Client: The target is an antitoxin Xre/MbcA/ParS-like toxin-binding domain-containing protein from Cytophagales.

Target sequence: MATISQPPAQGSSPASARRRVTQPAGPAKTAYQPQRATSFAIIEQAQKGVPTQQVDQLAELLGISFKEMAIVLQVAERTLHRFRSEGQLDQQTSERLLLLENLTAHGLLVFDGRAEALADWLRYPLRELKGQAPLQWLNTISGFSLVDDVLTRIEYGVYS

Starting minibinder: MTLTEIYEEAMKANPGLSPMQKVRVFRRALRKEKDESPSFKEVYFLLYHLLSDPTPENFEAFARAVKAAD

Modelled complex:
């Protein structure tokens, strides 16, 4: 009698509230959740190399194509295919993926976890980005900071 | 509440707020909604276009989408 939790009222099957159902945390590959990271953490992870699977997870989340991802990572598509077969990115490619992941974590916070809205925004031309979409600036390292600054301004309003 | 009702409440908020501050009141209220309809998503996209680029044109597009959604 320690638990007073009730099954969801209507709309849910009470039988599905069995104890086993509550512990599928391990198989939540589809629950990929980018995390903000310090520069130290990004450096350390890049030096170890990032699993190539994260490229596909992040591309799917952001609604960007393999070709667009290769541009962001600054590698040829054939190189990115090779990384898939090897299973791990090199240091430089890992760092760019981690910068994109960090930016994505901030974007998801700003967009209330709505990846579709963040994906739309990444393609929306902004006057403060010289009429280009945020995604177009992510082919440079400085571009990640530039776009992140825009997210910060949205997050806290127009520093009126 | 409907999107129009949320909008009208935000626009009636504290008279000392600027138009964009009132838009942020709307955003706070919108975040409580768990609506996934196409009209809600359009309002949400236009809200963030306005927050990113606060022009009269973007405000008008946002306001029209709110009224059209209901």
């Amino acid at each position: 009698m320690a638990t007073i939790s009730q099954p969801p009222a209507q709309g849910s099957s009470p039988a599905s509230a069995r104890r086993r159902v509550t512990q599928p945390a391990g198989p939540a590959k589809t629950a990929y959740q980018p995390q903000r990271a310090t520069s130290f953490a990004i450096i350390e992870q890049a030096q170890k190399g990032v699993p190539t699977q994260q490229v596909d997870q992040l591309a799917e989340l952001l609604g960007i194509s393999f070709k667009e991802m290769a541009i962001v990572l600054q590698v040829a598509e054939r190189t990115l295919h090779r990384f898939r077969s090897e299973g791990q990115l090199d240091q430089q490619t890992s760092e760019r993926l981690l910068l994109l992941e960090n930016l994505t974590a901030h974007g998801l916070l700003v967009f209330d976890g709505r990846a579709e809205a963040l994906a739309d925004w990444l393609r929306y031309p902004l006057r403060e980005l010289k009429g280009q979409a945020p995604l177009q600036w992510l082919n440079t390292i400085s571009g990640f900071s530039l776009v992140d600054d825009v997210l910060t301004r949205i997050e806290y309003g127009v520093y009126s | 509440m409907t999107l129009t009702e949320i909008y009208e409440e935000a626009m009636k908020a504290n008279p000392g707020l600027s138009p964009m501050q009132k838009v942020r009141v709307f955003r706070r209220a919108l975040r409580k909604e768990k609506d996934e309809s196409p009209s809600f998503k359009e309002v949400y996209f236009l809200l963030y276009h306005l927050l990113s680029d606060p022009t009269p044109e973007n405000f008008e597009a946002f306001a029209r989408a709110v009224k059209a959604a209901d």

Consultant: All the structures and binding changes here come from computation, with none measured.

Client: What happens with Y44E and S52A in the binder?

Consultant: The pair is predicted to be strongly deleterious. Binder Tyr44 packs against target Phe111, Arg114 and Ala117, and hydrogen-bonds to Asp112 and the Phe111 backbone. Binder Ser52, also in helix 3, hydrogen-bonds to target Trp121 and touches Leu126. The candidate has no reliable docked position, so I cannot apportion the damage. The starting design remains the template.

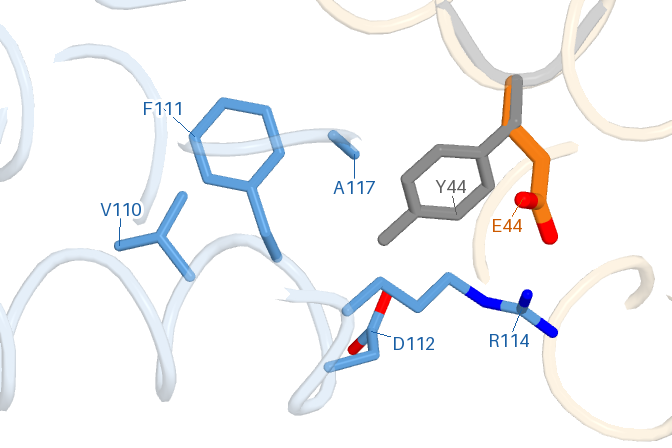
Y44E overlaid on the earlier pose near target Phe111, Asp112 and Arg114, with the old side chain gray, the new orange and target residues blue. Here and below, any dashes link polar atoms that lie close in one sampled model; the discussion ignores those that don't recur across predictions.

Client: What about pairing S52A with R28E?

Consultant: Computed binding drops sharply, and the placement is again uncertain. Binder Arg28, in helix 2, has no lasting target contact, though reversing its charge could alter the overall electrostatics. Ala52 lacks the hydroxyl that bonds to target Trp121. Neither substitution is isolated, and neither is kept.

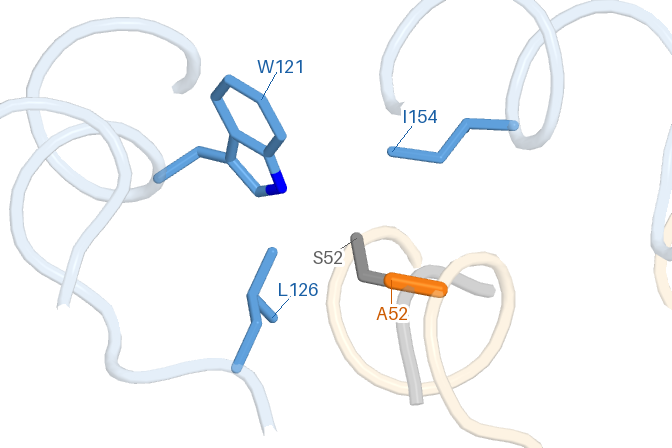
S52A overlaid on the earlier pose, with target Trp121, Leu126 and Ile154.

Client: And Y48F, H49S and S52A together?

Consultant: This candidate is predicted to bind more tightly and becomes the template. Binder Phe48 retains tyrosine's packing against target Val110, Phe111 and Ile154, a greasy patch suited to a plain ring, while giving up a hydrogen bond to the Val110 backbone. Binder Ser49 hydrogen-bonds to target Glu128, where histidine met Asp120 and Tyr124. The backbone of binder Ala52 bonds to target Arg153.

The pose also shifts. Binder Lys41 gains a salt bridge to target Asp120, and binder Arg27 a hydrogen bond to the target's Ile154 backbone. Binder Glu36 and Phe40 leave target Arg114, and binder Tyr44 loses its bond to target Phe111. The credit belongs to the combination.

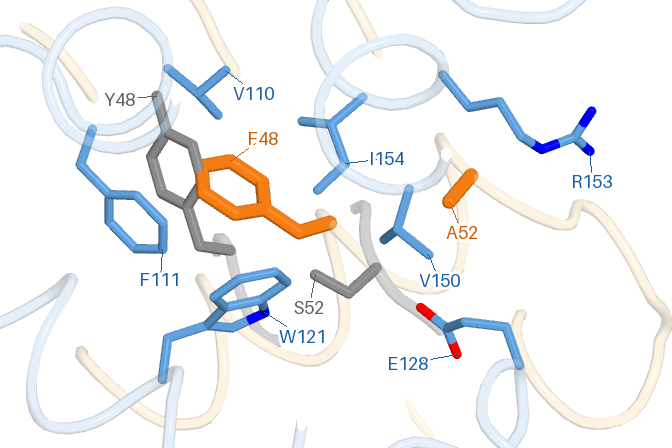
Y48F and S52A, with target Val110, Phe111, Arg153 and Ile154.

Client: How do R24V, A52E and D53Y fare?

Consultant: They score far below the template, with no dependable pose. In the template, binder Arg24 only grazes the target stretch from Arg153 to Val158, and binder Asp53, in a loop, brushes target Glu128. Binder Ala52 sits close enough to bond to target Arg153, so glutamate might crowd that spot, but any of the three could contribute.

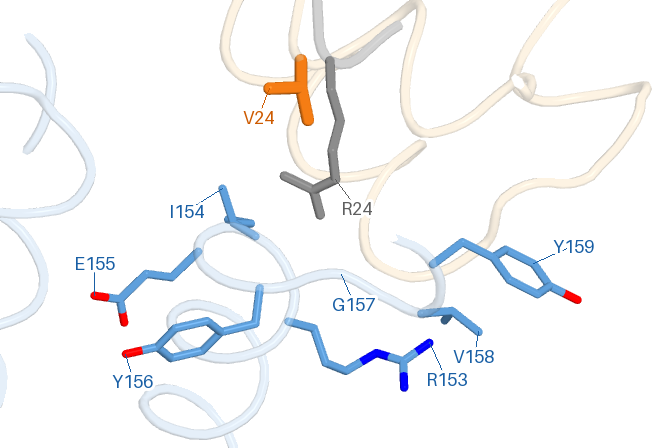
R24V overlaid on the earlier pose, beside target Arg153 through Tyr159.

Client: What does L50V do alone?

Consultant: Computed binding goes up, and Val50 joins the template. Neither leucine nor valine at this helix 3 position holds a contact with the target. Nearby, binder Phe45 picks up packing against target Ala117. The smaller side chain may let the helix settle differently, though that is an inference.

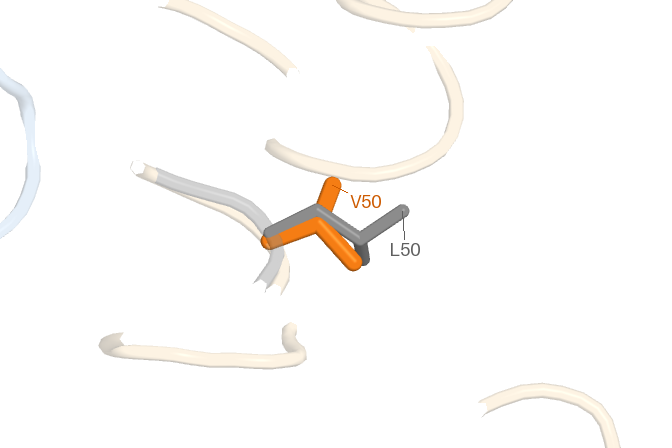
L50V, with no target residue close enough to draw.

Client: And A52E by itself?

Consultant: It is predicted to bind much more weakly, and no convincing complex emerges. Binder Ala52 bonds to target Arg153 through its backbone, which glutamate could also do, so the side chain is the likely trouble. It would bring bulk and charge near the target's hydrophobic Val150 and Ile154 and acidic Glu128. Alanine stays.

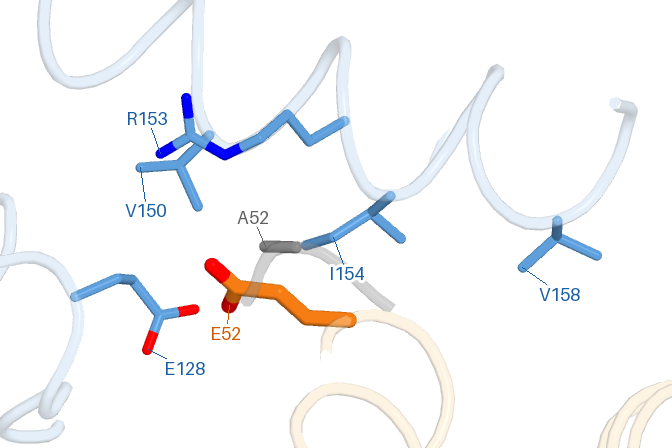
A52E, with target Glu128, Val150, Arg153 and Ile154.

Client: What is the prediction for N58D?

Consultant: Strongly deleterious, with no trustworthy pose. Binder Asn58, in helix 4, only skims target Arg127 and Glu128. An added negative charge might repel Glu128, but such faint contacts don't explain so large a loss. The template keeps asparagine.

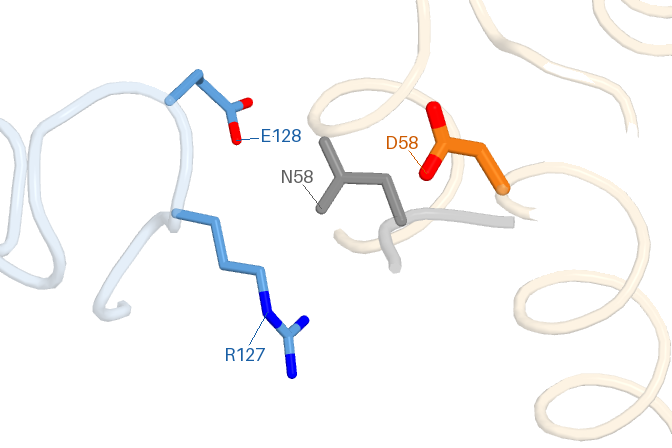
N58D overlaid on the earlier pose, near target Arg127 and Glu128.

Client: How about F48I?

Consultant: That is predicted to be neutral. Binder Ile48 still packs against target Phe111 and Ile154 but no longer reaches Val110. Binder Phe45 also loses target Ala117, and binder Leu46 loses target Tyr124. The patch apparently accepts a branched hydrophobic side chain in place of the ring. With nothing gained, Phe48 stays.

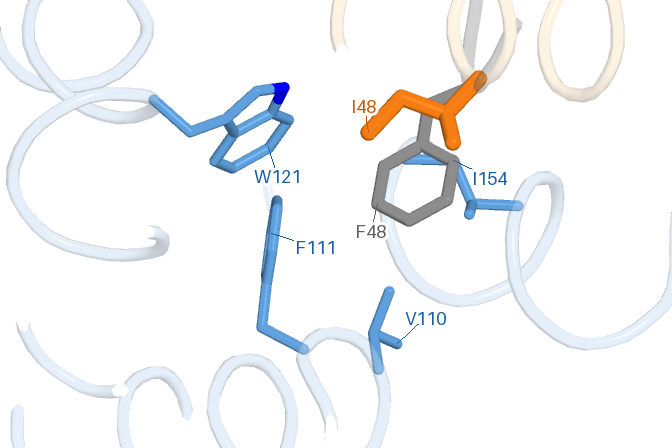
F48I, with target Val110, Phe111, Trp121 and Ile154.

Client: What comes of A13G with Y44E?

Consultant: The candidate scores above the template and replaces it. By now binder Tyr44 makes only glancing contact with target Asp112 and Arg114. Glu44 forms a salt bridge with that arginine and packs against target Phe111, although binder Phe45 loses target Ala117. Position 13, in helix 1, has no steady contact as alanine or glycine. The salt bridge is a plausible cause, but it is not isolated.

Y44E was also in the first candidate, where it replaced a well-engaged tyrosine. Its effect may depend on the pose and the accompanying substitutions.

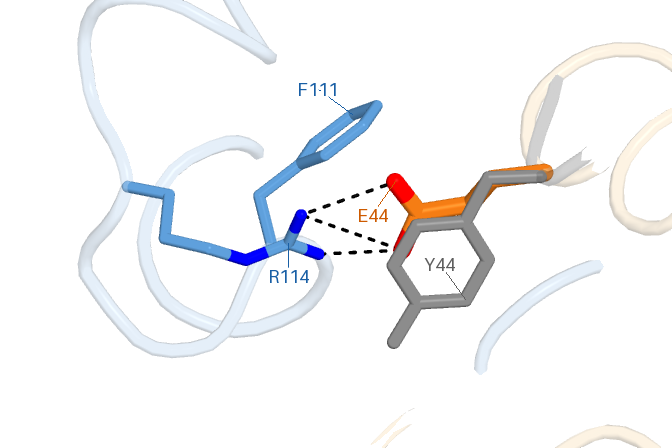
Y44E, with the old binder overlaid on the new pose beside target Phe111 and Arg114.

Client: What about K41L, F48E and S49M?

Consultant: Computed binding falls steeply, and the binder cannot be placed reliably. Leucine cannot make binder Lys41's salt bridges to target Glu116 and Asp120. Glutamate at 48 would put charge against the target's hydrophobic Val110, Phe111 and Ile154. Methionine lacks the hydroxyl with which binder Ser49 bonds to target Glu128. Each is a reasonable suspect, and none is kept.

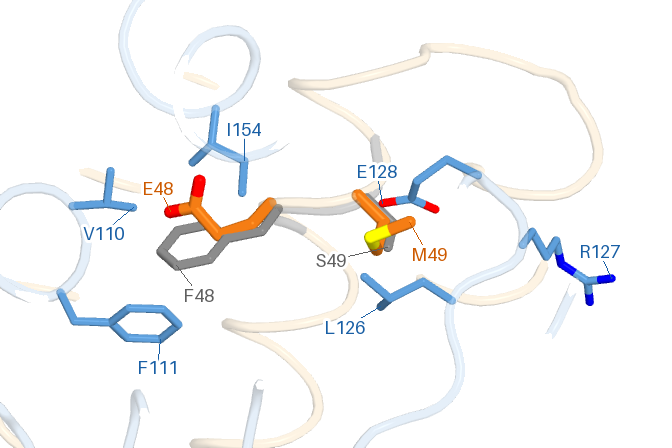
F48E and S49M overlaid on the earlier pose, with target Val110, Phe111, Glu128 and Ile154.

Client: And R24L, R31K and E42L?

Consultant: The set is predicted to be highly deleterious and yields no settled pose. In the template, binder Arg24 hydrogen-bonds to the target's Ile154 backbone, binder Arg31 forms a salt bridge with target Asp112, and binder Glu42 packs against and hydrogen-bonds to target Tyr124. Leucine side chains cannot hydrogen-bond, while lysine keeps the charge with a shorter reach. Their separate costs are unknown.

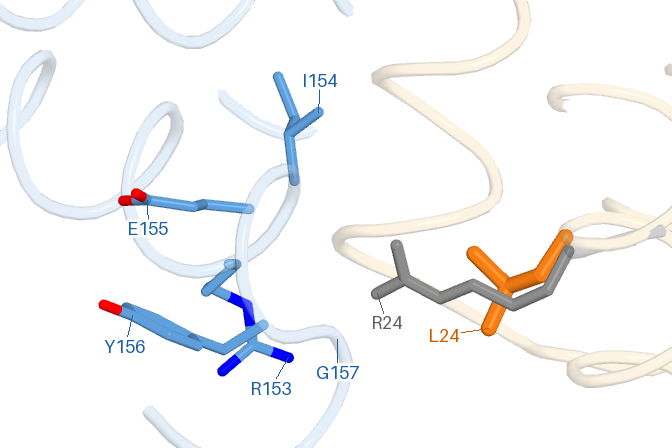
R24L overlaid on the earlier pose, beside target Arg153 through Gly157.

Client: Do T4K and V23A change anything?

Consultant: Computed binding stays about level. Binder positions 4, in helix 1, and 23, in helix 2, have no persistent target contact before or after, which fits the result. The template is unchanged.

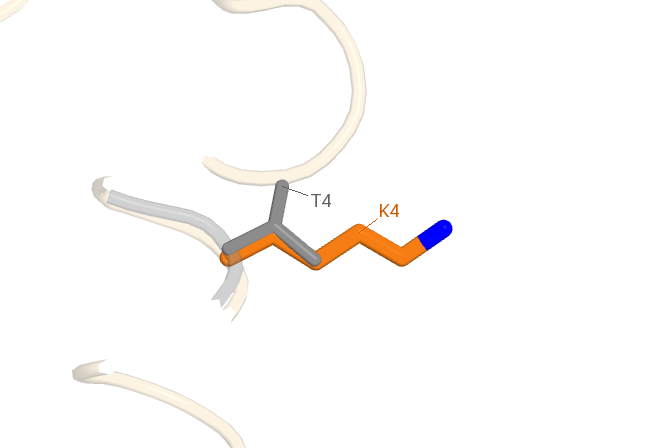
T4K, with no target residue near enough to show.

Client: How does R27E with D53N come out?

Consultant: It scores far below the template. Binder Arg27, in helix 2, hydrogen-bonds to the backbone of target Val110 and Ile154. Glutamate cannot donate to backbone carbonyls, and Glu27 holds no contact. Binder Arg31 also ends up near the like-charged target Arg114. Since binder Asn53 packs against target Glu128 just as aspartate did, I infer that R27E is the likelier cause.

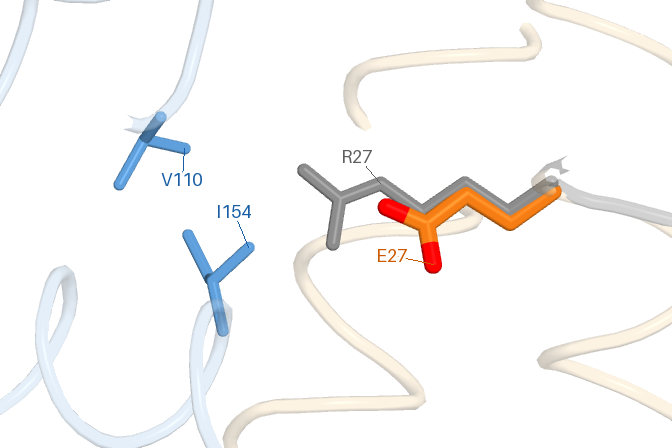
R27E, with target Val110 and Ile154.

Client: What about R31K alongside E42Y?

Consultant: Much weaker binding is predicted, with the docking unresolved. Lysine may not reproduce binder Arg31's salt bridge to target Asp112, and a bulky tyrosine may not fit where binder Glu42 bonds to target Tyr124. Both candidates carrying R31K also change position 42, so the effects cannot be separated. The template stands.

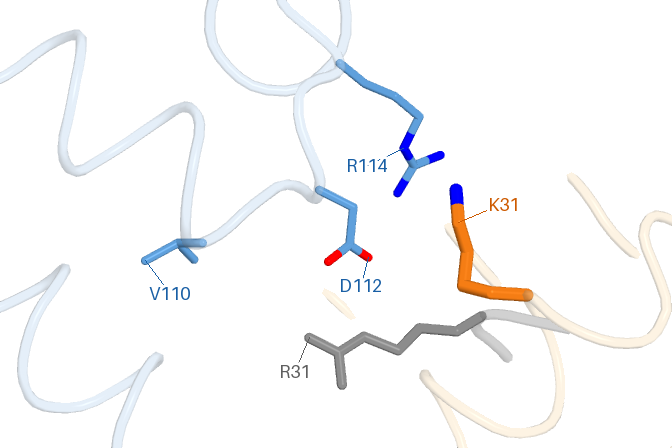
R31K, with target Val110, Asp112 and Arg114.

Client: And F45L with F48L?

Consultant: Computed binding goes down. Binder Phe45 spans target Phe111, Asp120, Trp121 and Tyr124, whereas leucine reaches only the last two. Binder Leu48 keeps target Phe111 and Ile154 but loses Val110. Polar links go too: binder Arg27 to target Ile154, binder Lys41 to target Asp120, and binder Glu42 to target Tyr124. Because isoleucine at 48 is tolerated, the ring at 45 may matter more, though L45 is not examined alone. Both phenylalanines stay.

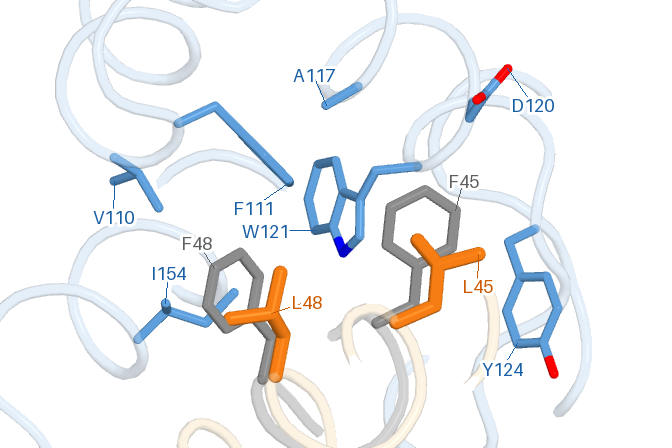
F45L and F48L, with target Val110, Phe111, Trp121, Tyr124 and Ile154.

Client: What do E44Q, S49A and A52L give?

Consultant: This candidate is predicted to bind more weakly. Binder Gln44 still packs against target Phe111 but lacks the salt bridge to Arg114, and binder Ala49 loses the bond to target Glu128. Binder Leu52 exchanges the backbone bond to target Arg153 for packing against Glu128, Val150, Arg153 and Ile154.

The pose moves, bringing the backbone of binder Leu30 and Glu33 into hydrogen bonds with target Arg114. Binder Glu42 leaves target Tyr124, and binder Leu51 leaves target Ile154. The new contacts apparently don't repay the losses, so the template holds.

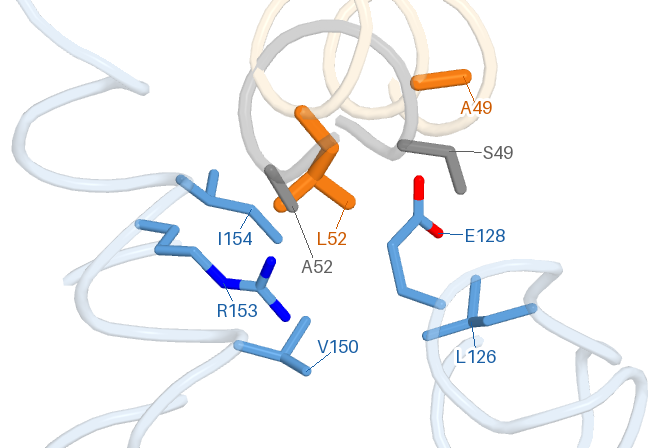
A52L and S49A, with target Glu128, Val150, Arg153 and Ile154.

Client: How about K41R and A52R?

Consultant: They score far below the template and give no credible pose. Arginine at binder position 41 keeps the charge that suits target Glu116 and Asp120, though its shape differs. At 52 it brings a long, like-charged side chain beside target Arg153. Given the A52E result, I suspect position 52, without being able to clear K41R.

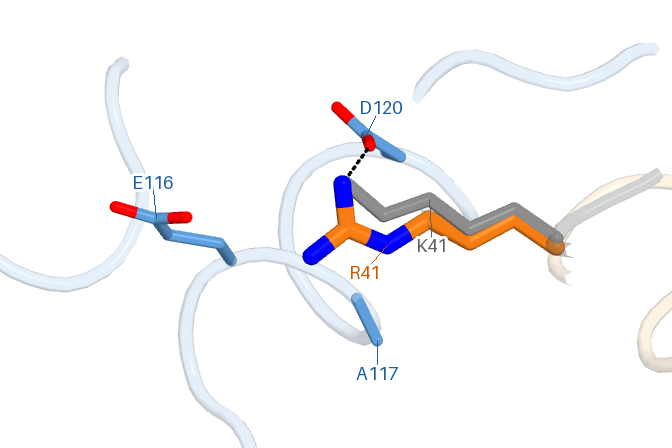
K41R, with target Glu116, Ala117 and Asp120.

Client: Which design is best overall?

Consultant: The one carrying A13G, Y44E, Y48F, H49S, L50V and S52A. It is predicted to bind far more tightly than the start, with a confidently modelled interface.

Final sequence: MTLTEIYEEAMKGNPGLSPMQKVRVFRRALRKEKDESPSFKEVEFLLFSVLADPTPENFEAFARAVKAAD

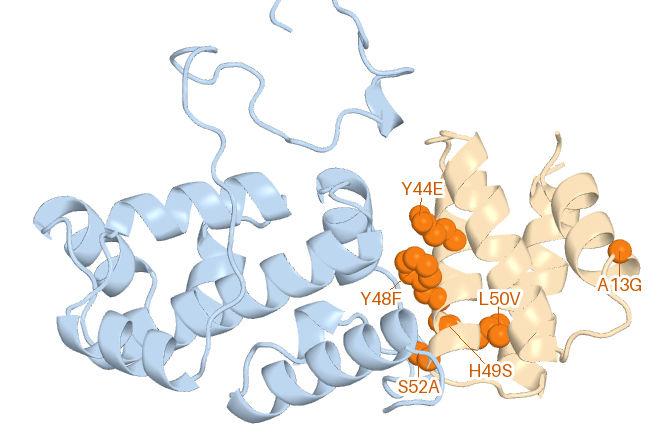
The final complex, with the target pale blue, the binder pale orange and side chains that differ from the start as orange spheres.

Client: What does this target want from a binder?

Consultant: The predictions favor a hydrophobic center on binder helix 3: Phe45 against target Phe111, Trp121 and Tyr124, phenylalanine or isoleucine at 48 against Phe111 and Ile154, and Leu51 against Ile154. A small residue suits 52, and valine is preferred to leucine at 50, probably indirectly.

Around that center, they favor matched polar partners: binder Lys41 for target Glu116 and Asp120, Glu42 for target Tyr124, Ser49 for target Glu128 and, in this pose, Glu44 for target Arg114. On helix 2, binder Arg24 and Arg27 bond to the target backbone, and Arg31 pairs with target Asp112. Most of these assignments rest on combined substitutions.

The clearest things to avoid are glutamate at 52 and aspartate at 58, each predicted to be very costly alone. With less certainty, the predictions also disfavor other bulky residues at 52, charge at 48, replacing both phenylalanines with leucine, and reversing the charge at 27.